Single edits to a minibinder against an Enterobacterales transglutaminase-like protein

The starting design was a helical minibinder of 79 residues, modelled with its third and fourth helices and the loop between them resting on a transglutaminase-like domain-containing protein from Enterobacterales. All structures and binding effects described here were predicted by computation, and none was measured.

Target sequence: MEREIKTIIHAFRNALVMASDTHSHACFFMPRWHQELNGFPSGSCDLASNFLARYLTEHGYPAWIIRFSCSHEINKYIKTHVVVKYDDYYIDLTRNQFADYNNRVLIEDKYGSIATLLRDVKKDEFLTFKEEDFCIDNATDSGDQLYCYVKQLADGLVKK

Starting design: MKISEITREDLKELLGEEIFKEYPQLEAIFSSSDMEEEKKKMYKEAEEIKEKFKDKLDVEDEEELEAAAFTLYIVHNLN

Binder residues Phe53 and Leu57 covered the target's Val17 and Met18. Beside them, the binder's Lys52 and Lys56 engaged target Asp21, and its Asp58 paired with target Arg104. From helix 4, Thr71, Leu72 and Val75 lay along the target helix bearing Tyr149, Gln152, Leu153 and Gly156. Each trial edited the best design so far, called the parent sequence, and was compared with it.

Trial 1 made K56Y in helix 3, where the lysine formed a salt bridge with target Asp21 and a backbone hydrogen bond to target Arg13. In this model, the edit appeared to leave binding about the same, and it was not kept. Tyrosine retained the backbone bond but gave up the salt bridge, suggesting that this charge pair was dispensable.

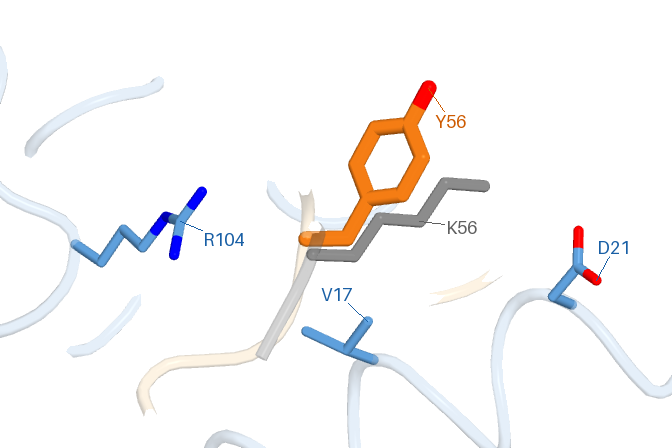
K56Y, with the old side chain in gray, the new one in orange, and target Val17, Asp21 and Arg104 in blue. These views use one predicted model apiece and draw its polar contacts as dashes; a bond that most other predictions lack is treated as absent in the text.

Trial 2 made L14W in helix 1, where the leucine only grazed target Asp155, Gly156 and Lys159. Versus the parent sequence, the variant was predicted to be about as good a binder, and it was set aside. Tryptophan brushed Gly156 alone, and binder Asn79 lost its hydrogen bond to target Gln152. The larger ring apparently found little to cover.

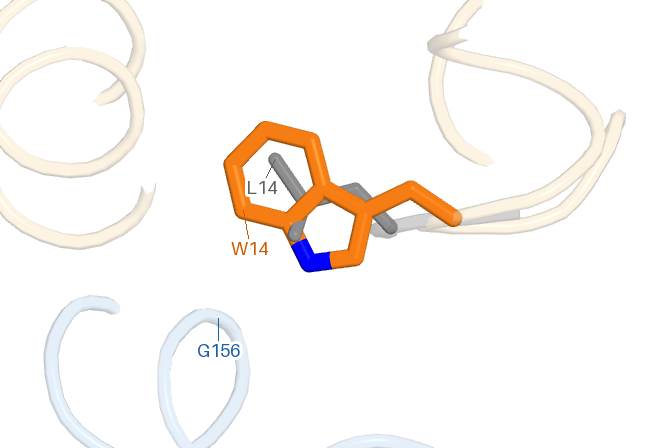
L14W near target Gly156, with the old binder laid onto the new pose.

Trial 3 made A68F in helix 4, where the alanine lightly touched target Met18 and Leu157. Under this edit, predicted affinity went down, so alanine stayed. The ring pressed against target Asn14, Met18 and Leu157, but may have crowded a space better suited to a small residue.

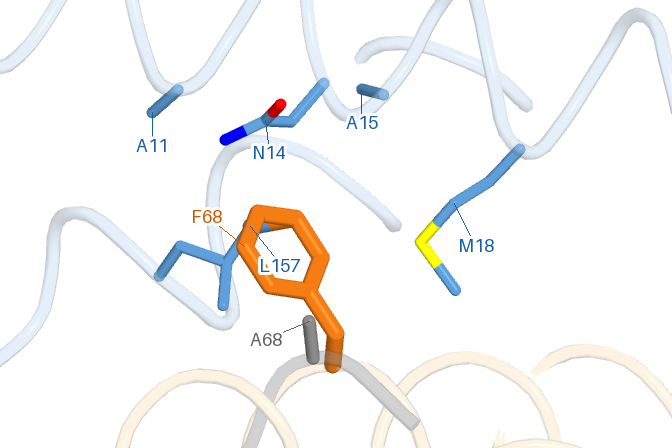
A68F among target Ala11, Asn14, Ala15, Met18 and Leu157.

Trial 4 made V75F in helix 4, where the valine rested on target Tyr149, Gln152 and Leu153. For this variant, computed affinity declined, and the edit was dropped. Phenylalanine reached the same residues, but binder Leu72, His76 and Asn79 lost their respective contacts with target Leu153, Ser24 and Gln152. The added bulk probably kept the helix from seating closely.

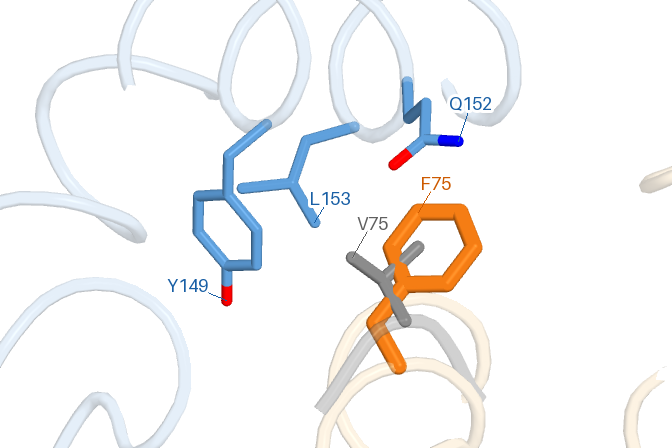
V75F against target Tyr149, Gln152 and Leu153.

Trial 5 made E13I in helix 1, where the glutamate had only glancing contact with target Lys159. On this prediction, the edit would make binding much stronger, and the variant became the parent sequence. Isoleucine itself had no persistent contact with the target. Elsewhere, binder Glu22 gained a salt bridge with target Lys159, and binder His76 moved from target Ser24 to Tyr149. The benefit was presumably indirect, and these shifts did not clearly explain its size.

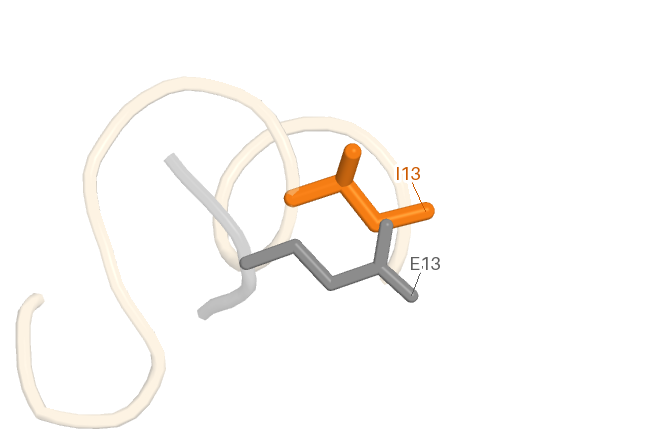
E13I, with the old binder laid onto the new pose and no target residue near enough to draw.

Trial 6 made L57A in the loop between helices 3 and 4. The leucine nestled against target Asn14, Val17 and Met18, while its backbone hydrogen-bonded to target Arg104. With this edit, the binder was predicted to hold the target far less firmly, and leucine was retained. No reliable bound arrangement emerged, plausibly because a methyl group left much of the nonpolar patch uncovered.

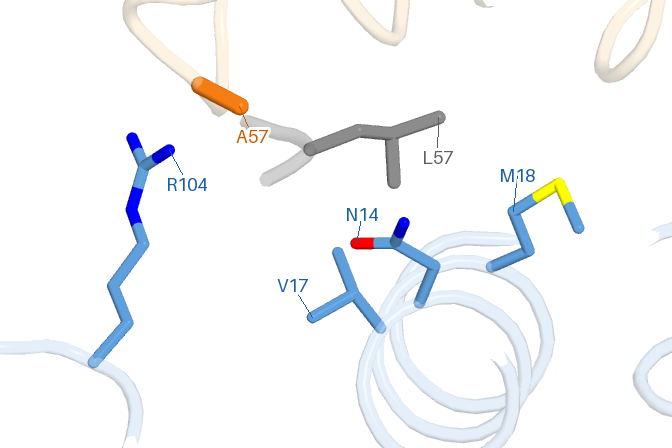
L57A laid onto the earlier design's pose, beside target Asn14, Val17, Met18 and Arg104.

Trial 7 made N77F in helix 4, where the asparagine had no lasting contact with the target. In this model, the edit appeared to leave the binder worse at binding, and it was discarded. Phenylalanine did not engage the target either, so the contacts offered no explanation.

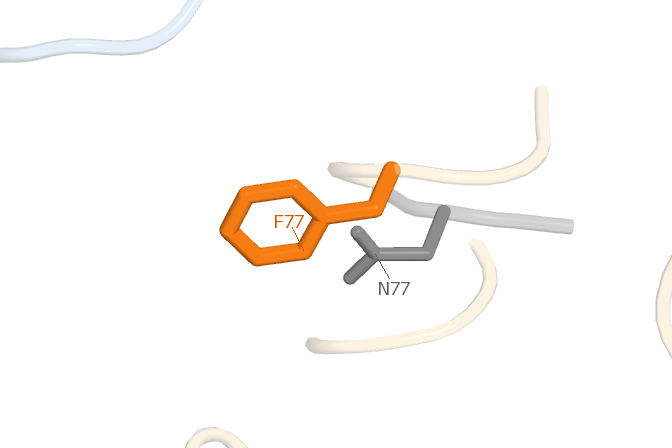
N77F, with no target residue near enough to draw.

Trial 8 made L57R, replacing the loop leucine that sat on target Asn14, Val17 and Met18. Versus the parent sequence, the variant was predicted to be a much weaker binder and was not adopted. It could not be placed on the target with confidence. A long, charged side chain was probably a poor substitute for compact hydrocarbon against valine and methionine.

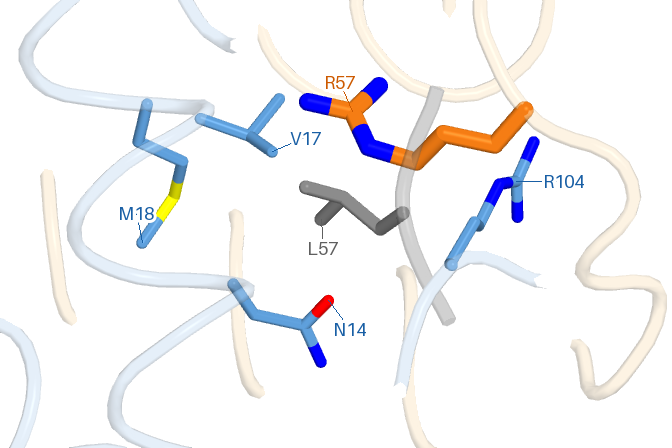
L57R laid onto the earlier design's pose, beside target Asn14, Val17, Met18 and Arg104.

Trial 9 made F53L in helix 3, where the ring lay across target Val17, Met18 and Asp21. Under this edit, computed affinity went down sharply, so phenylalanine stayed. The variant had no dependable binding position. Because leucine is also nonpolar, the result suggested that the ring's size and flat shape mattered.

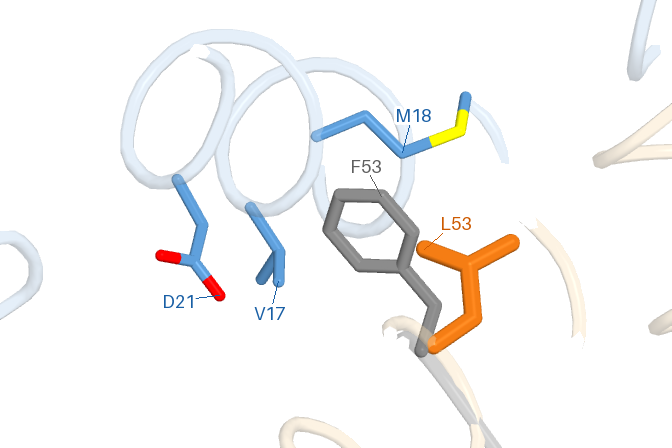
F53L laid onto the earlier design's pose, beside target Val17, Met18 and Asp21.

Trial 10 made E22D in a binder loop, shortening the glutamate that paired with target Lys159. For this variant, predicted affinity held roughly steady, and the parent sequence stood. Aspartate made no stable target contact. That the salt bridge could be lost so cheaply argued against it as the main source of the gain from E13I.

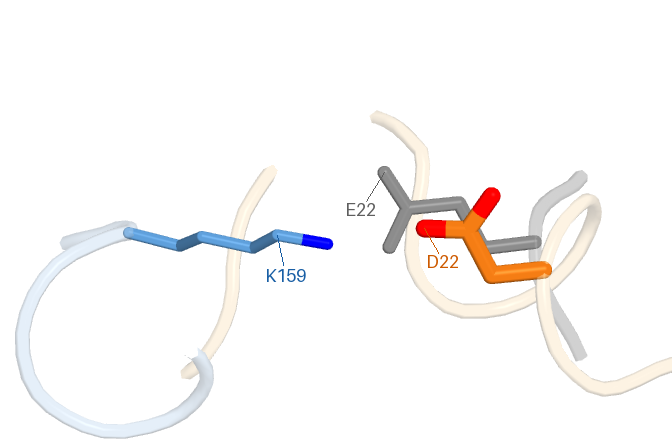
E22D near target Lys159.

Trial 11 made T71Y in helix 4, where the threonine leaned on target Leu153 and Gly156. On this prediction, the edit would make little difference to binding, and it was not carried forward. Tyrosine kept both contacts, reached target Gln152 and hydrogen-bonded to its backbone. Binder Tyr23 also gained a hydrogen bond to Gln152, as did the backbone of binder Lys56 to target Arg13. However, binder Val75 and His76 came away from target Tyr149, so gains and losses may have cancelled.

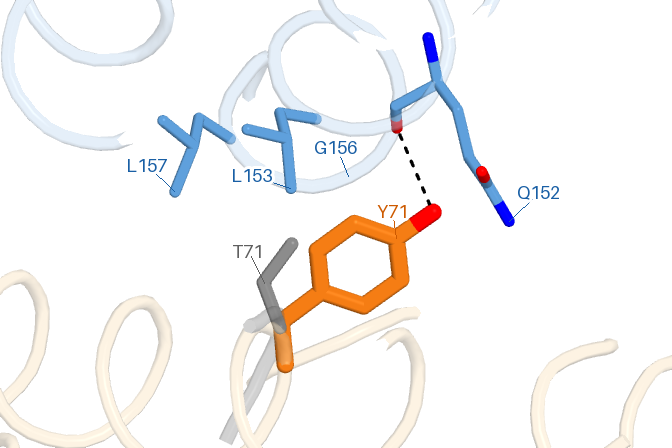
T71Y against target Gln152, Leu153, Gly156 and Leu157.

Trial 12 made K52V in helix 3, where the lysine lay against target Asp21 and hydrogen-bonded to its backbone. With this edit, the modelled binder held the target less firmly, and lysine was kept. The binder sat differently, with valine just skimming target Lys160. A short side chain with no hydrogen-bond donor probably could not maintain the link to Asp21.

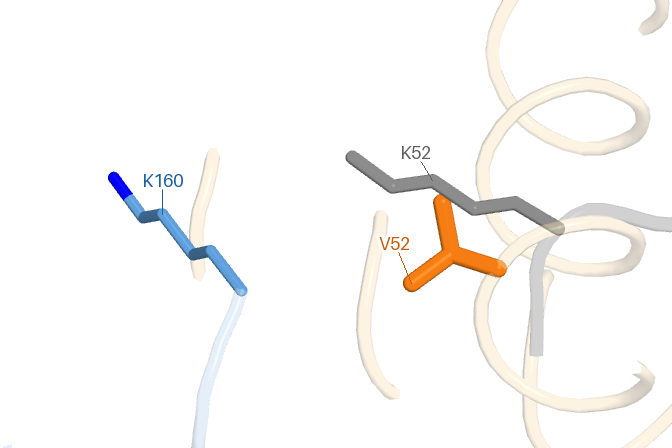
K52V near target Lys160, with the old binder laid onto the new pose.

Trial 13 made L57D at the loop position covering target Asn14, Val17 and Met18. In this model, the edit appeared to leave the binder far worse at binding, and it was rejected. How the variant would sit was uncertain. Aspartate is branched like leucine, but burying its charge on a nonpolar surface would likely be costly.

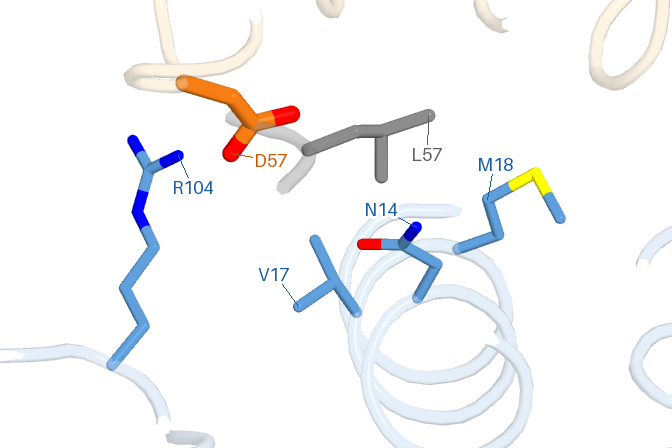
L57D laid onto the earlier design's pose, beside target Asn14, Val17, Met18 and Arg104.

Trial 14 made L15N in helix 1, where the leucine scarcely reached target Lys159. Versus the parent sequence, the variant was expected to be a much weaker binder, so leucine remained. Asparagine grazed target Gly156 and Lys160, while binder Lys52 lost its hydrogen bond and Lys56 its salt bridge to target Asp21. These losses on another helix suggested that the leucine helped support the binder's own fold.

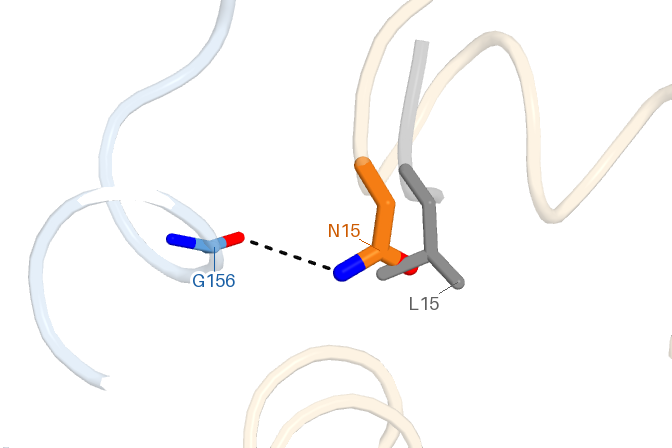
L15N near target Gly156.

Trial 15 made A67R in helix 4, where the alanine had no consistent contact with the target. Under this edit, predicted affinity went up, and it joined E13I in the parent sequence. Arginine lay against target Gly156 and Leu157. No salt bridge appeared, so the gain probably came from a side chain long enough to cover surface beyond alanine's reach.

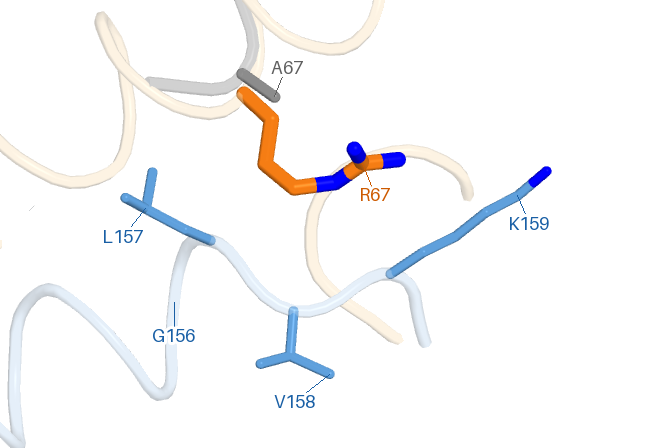
A67R beside target Gly156, Leu157, Val158 and Lys159.

Trial 16 made R67N, replacing the arginine that now rested on target Gly156 and Leu157. For this variant, computed affinity declined, and arginine was retained. Asparagine hydrogen-bonded to the backbone of Gly156 but gave up the packing on both residues. The bond apparently did not compensate for the shorter reach.

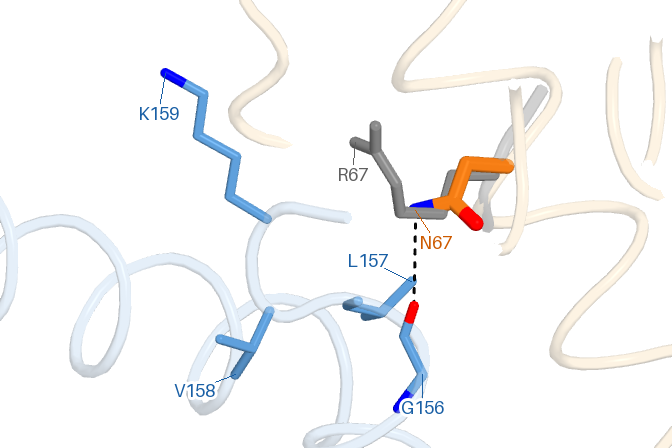
R67N beside target Gly156, Leu157, Val158 and Lys159.

Trial 17 made L57Y, exchanging the loop leucine on target Asn14, Val17 and Met18 for an aromatic residue. On this prediction, the edit would make binding much weaker, and it was not kept. Tyrosine preserved those contacts and the backbone bond to target Arg104, but binder Ala68 lost its packing against target Met18. This small change did not fully explain the drop, although all the variants at this position were consistent with a site fitted to leucine's size and nonpolar character.

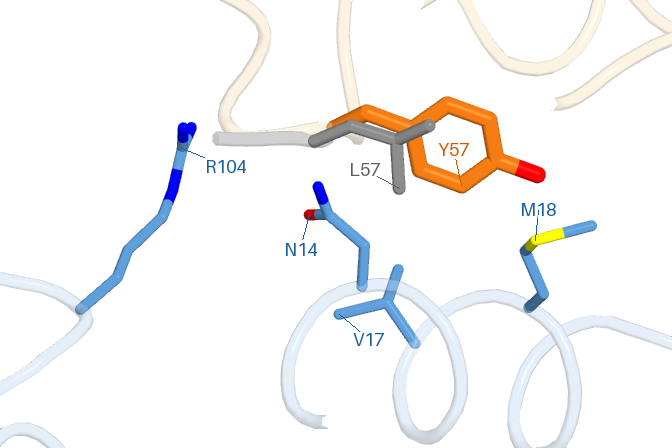
L57Y against target Asn14, Val17, Met18 and Arg104.

The best design overall was E13I+A67R. It was predicted to bind far better than the starting design, and its interface was modelled with confidence.

Final design: MKISEITREDLKILLGEEIFKEYPQLEAIFSSSDMEEEKKKMYKEAEEIKEKFKDKLDVEDEEELERAAFTLYIVHNLN

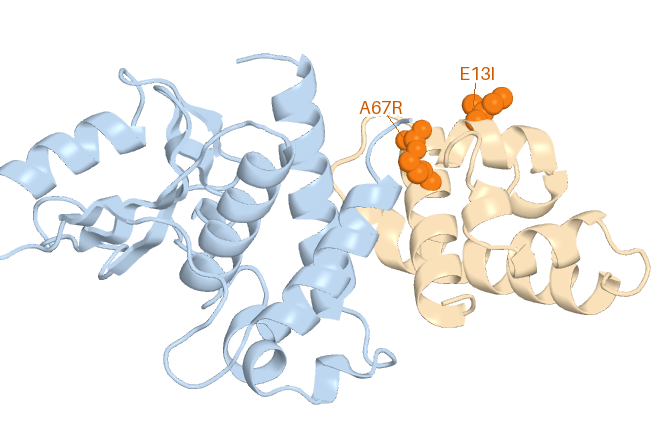
The whole final complex, with the target in pale blue, the binder in pale orange and the side chains changed by E13I+A67R as orange spheres.

Taken together, the predictions favored a binder that covered target Val17 and Met18 with closely fitting nonpolar side chains: phenylalanine at binder position 53 and leucine at 57. They also favored lysine at 52, within reach of target Asp21. Along helix 4, they preferred small Ala68 and compact Val75 to phenylalanine, and a long arginine at 67 extending onto target Gly156 and Leu157. Binder Leu72 and His76 contributed contacts but were not varied, while position 71 accepted threonine or tyrosine. Away from the main interface, the preferred binder residues were Ile13, Leu15 and Asn77.

The predictions disfavored shrinking, charging or enlarging binder Leu57, trading the Phe53 ring for leucine, shortening the side chains at 52 or 67, crowding 68 or 75, and making 15 polar. Close nonpolar fit appeared to matter more to this target than the salt bridges from binder positions 56 and 22, each of which could be lost with little predicted effect.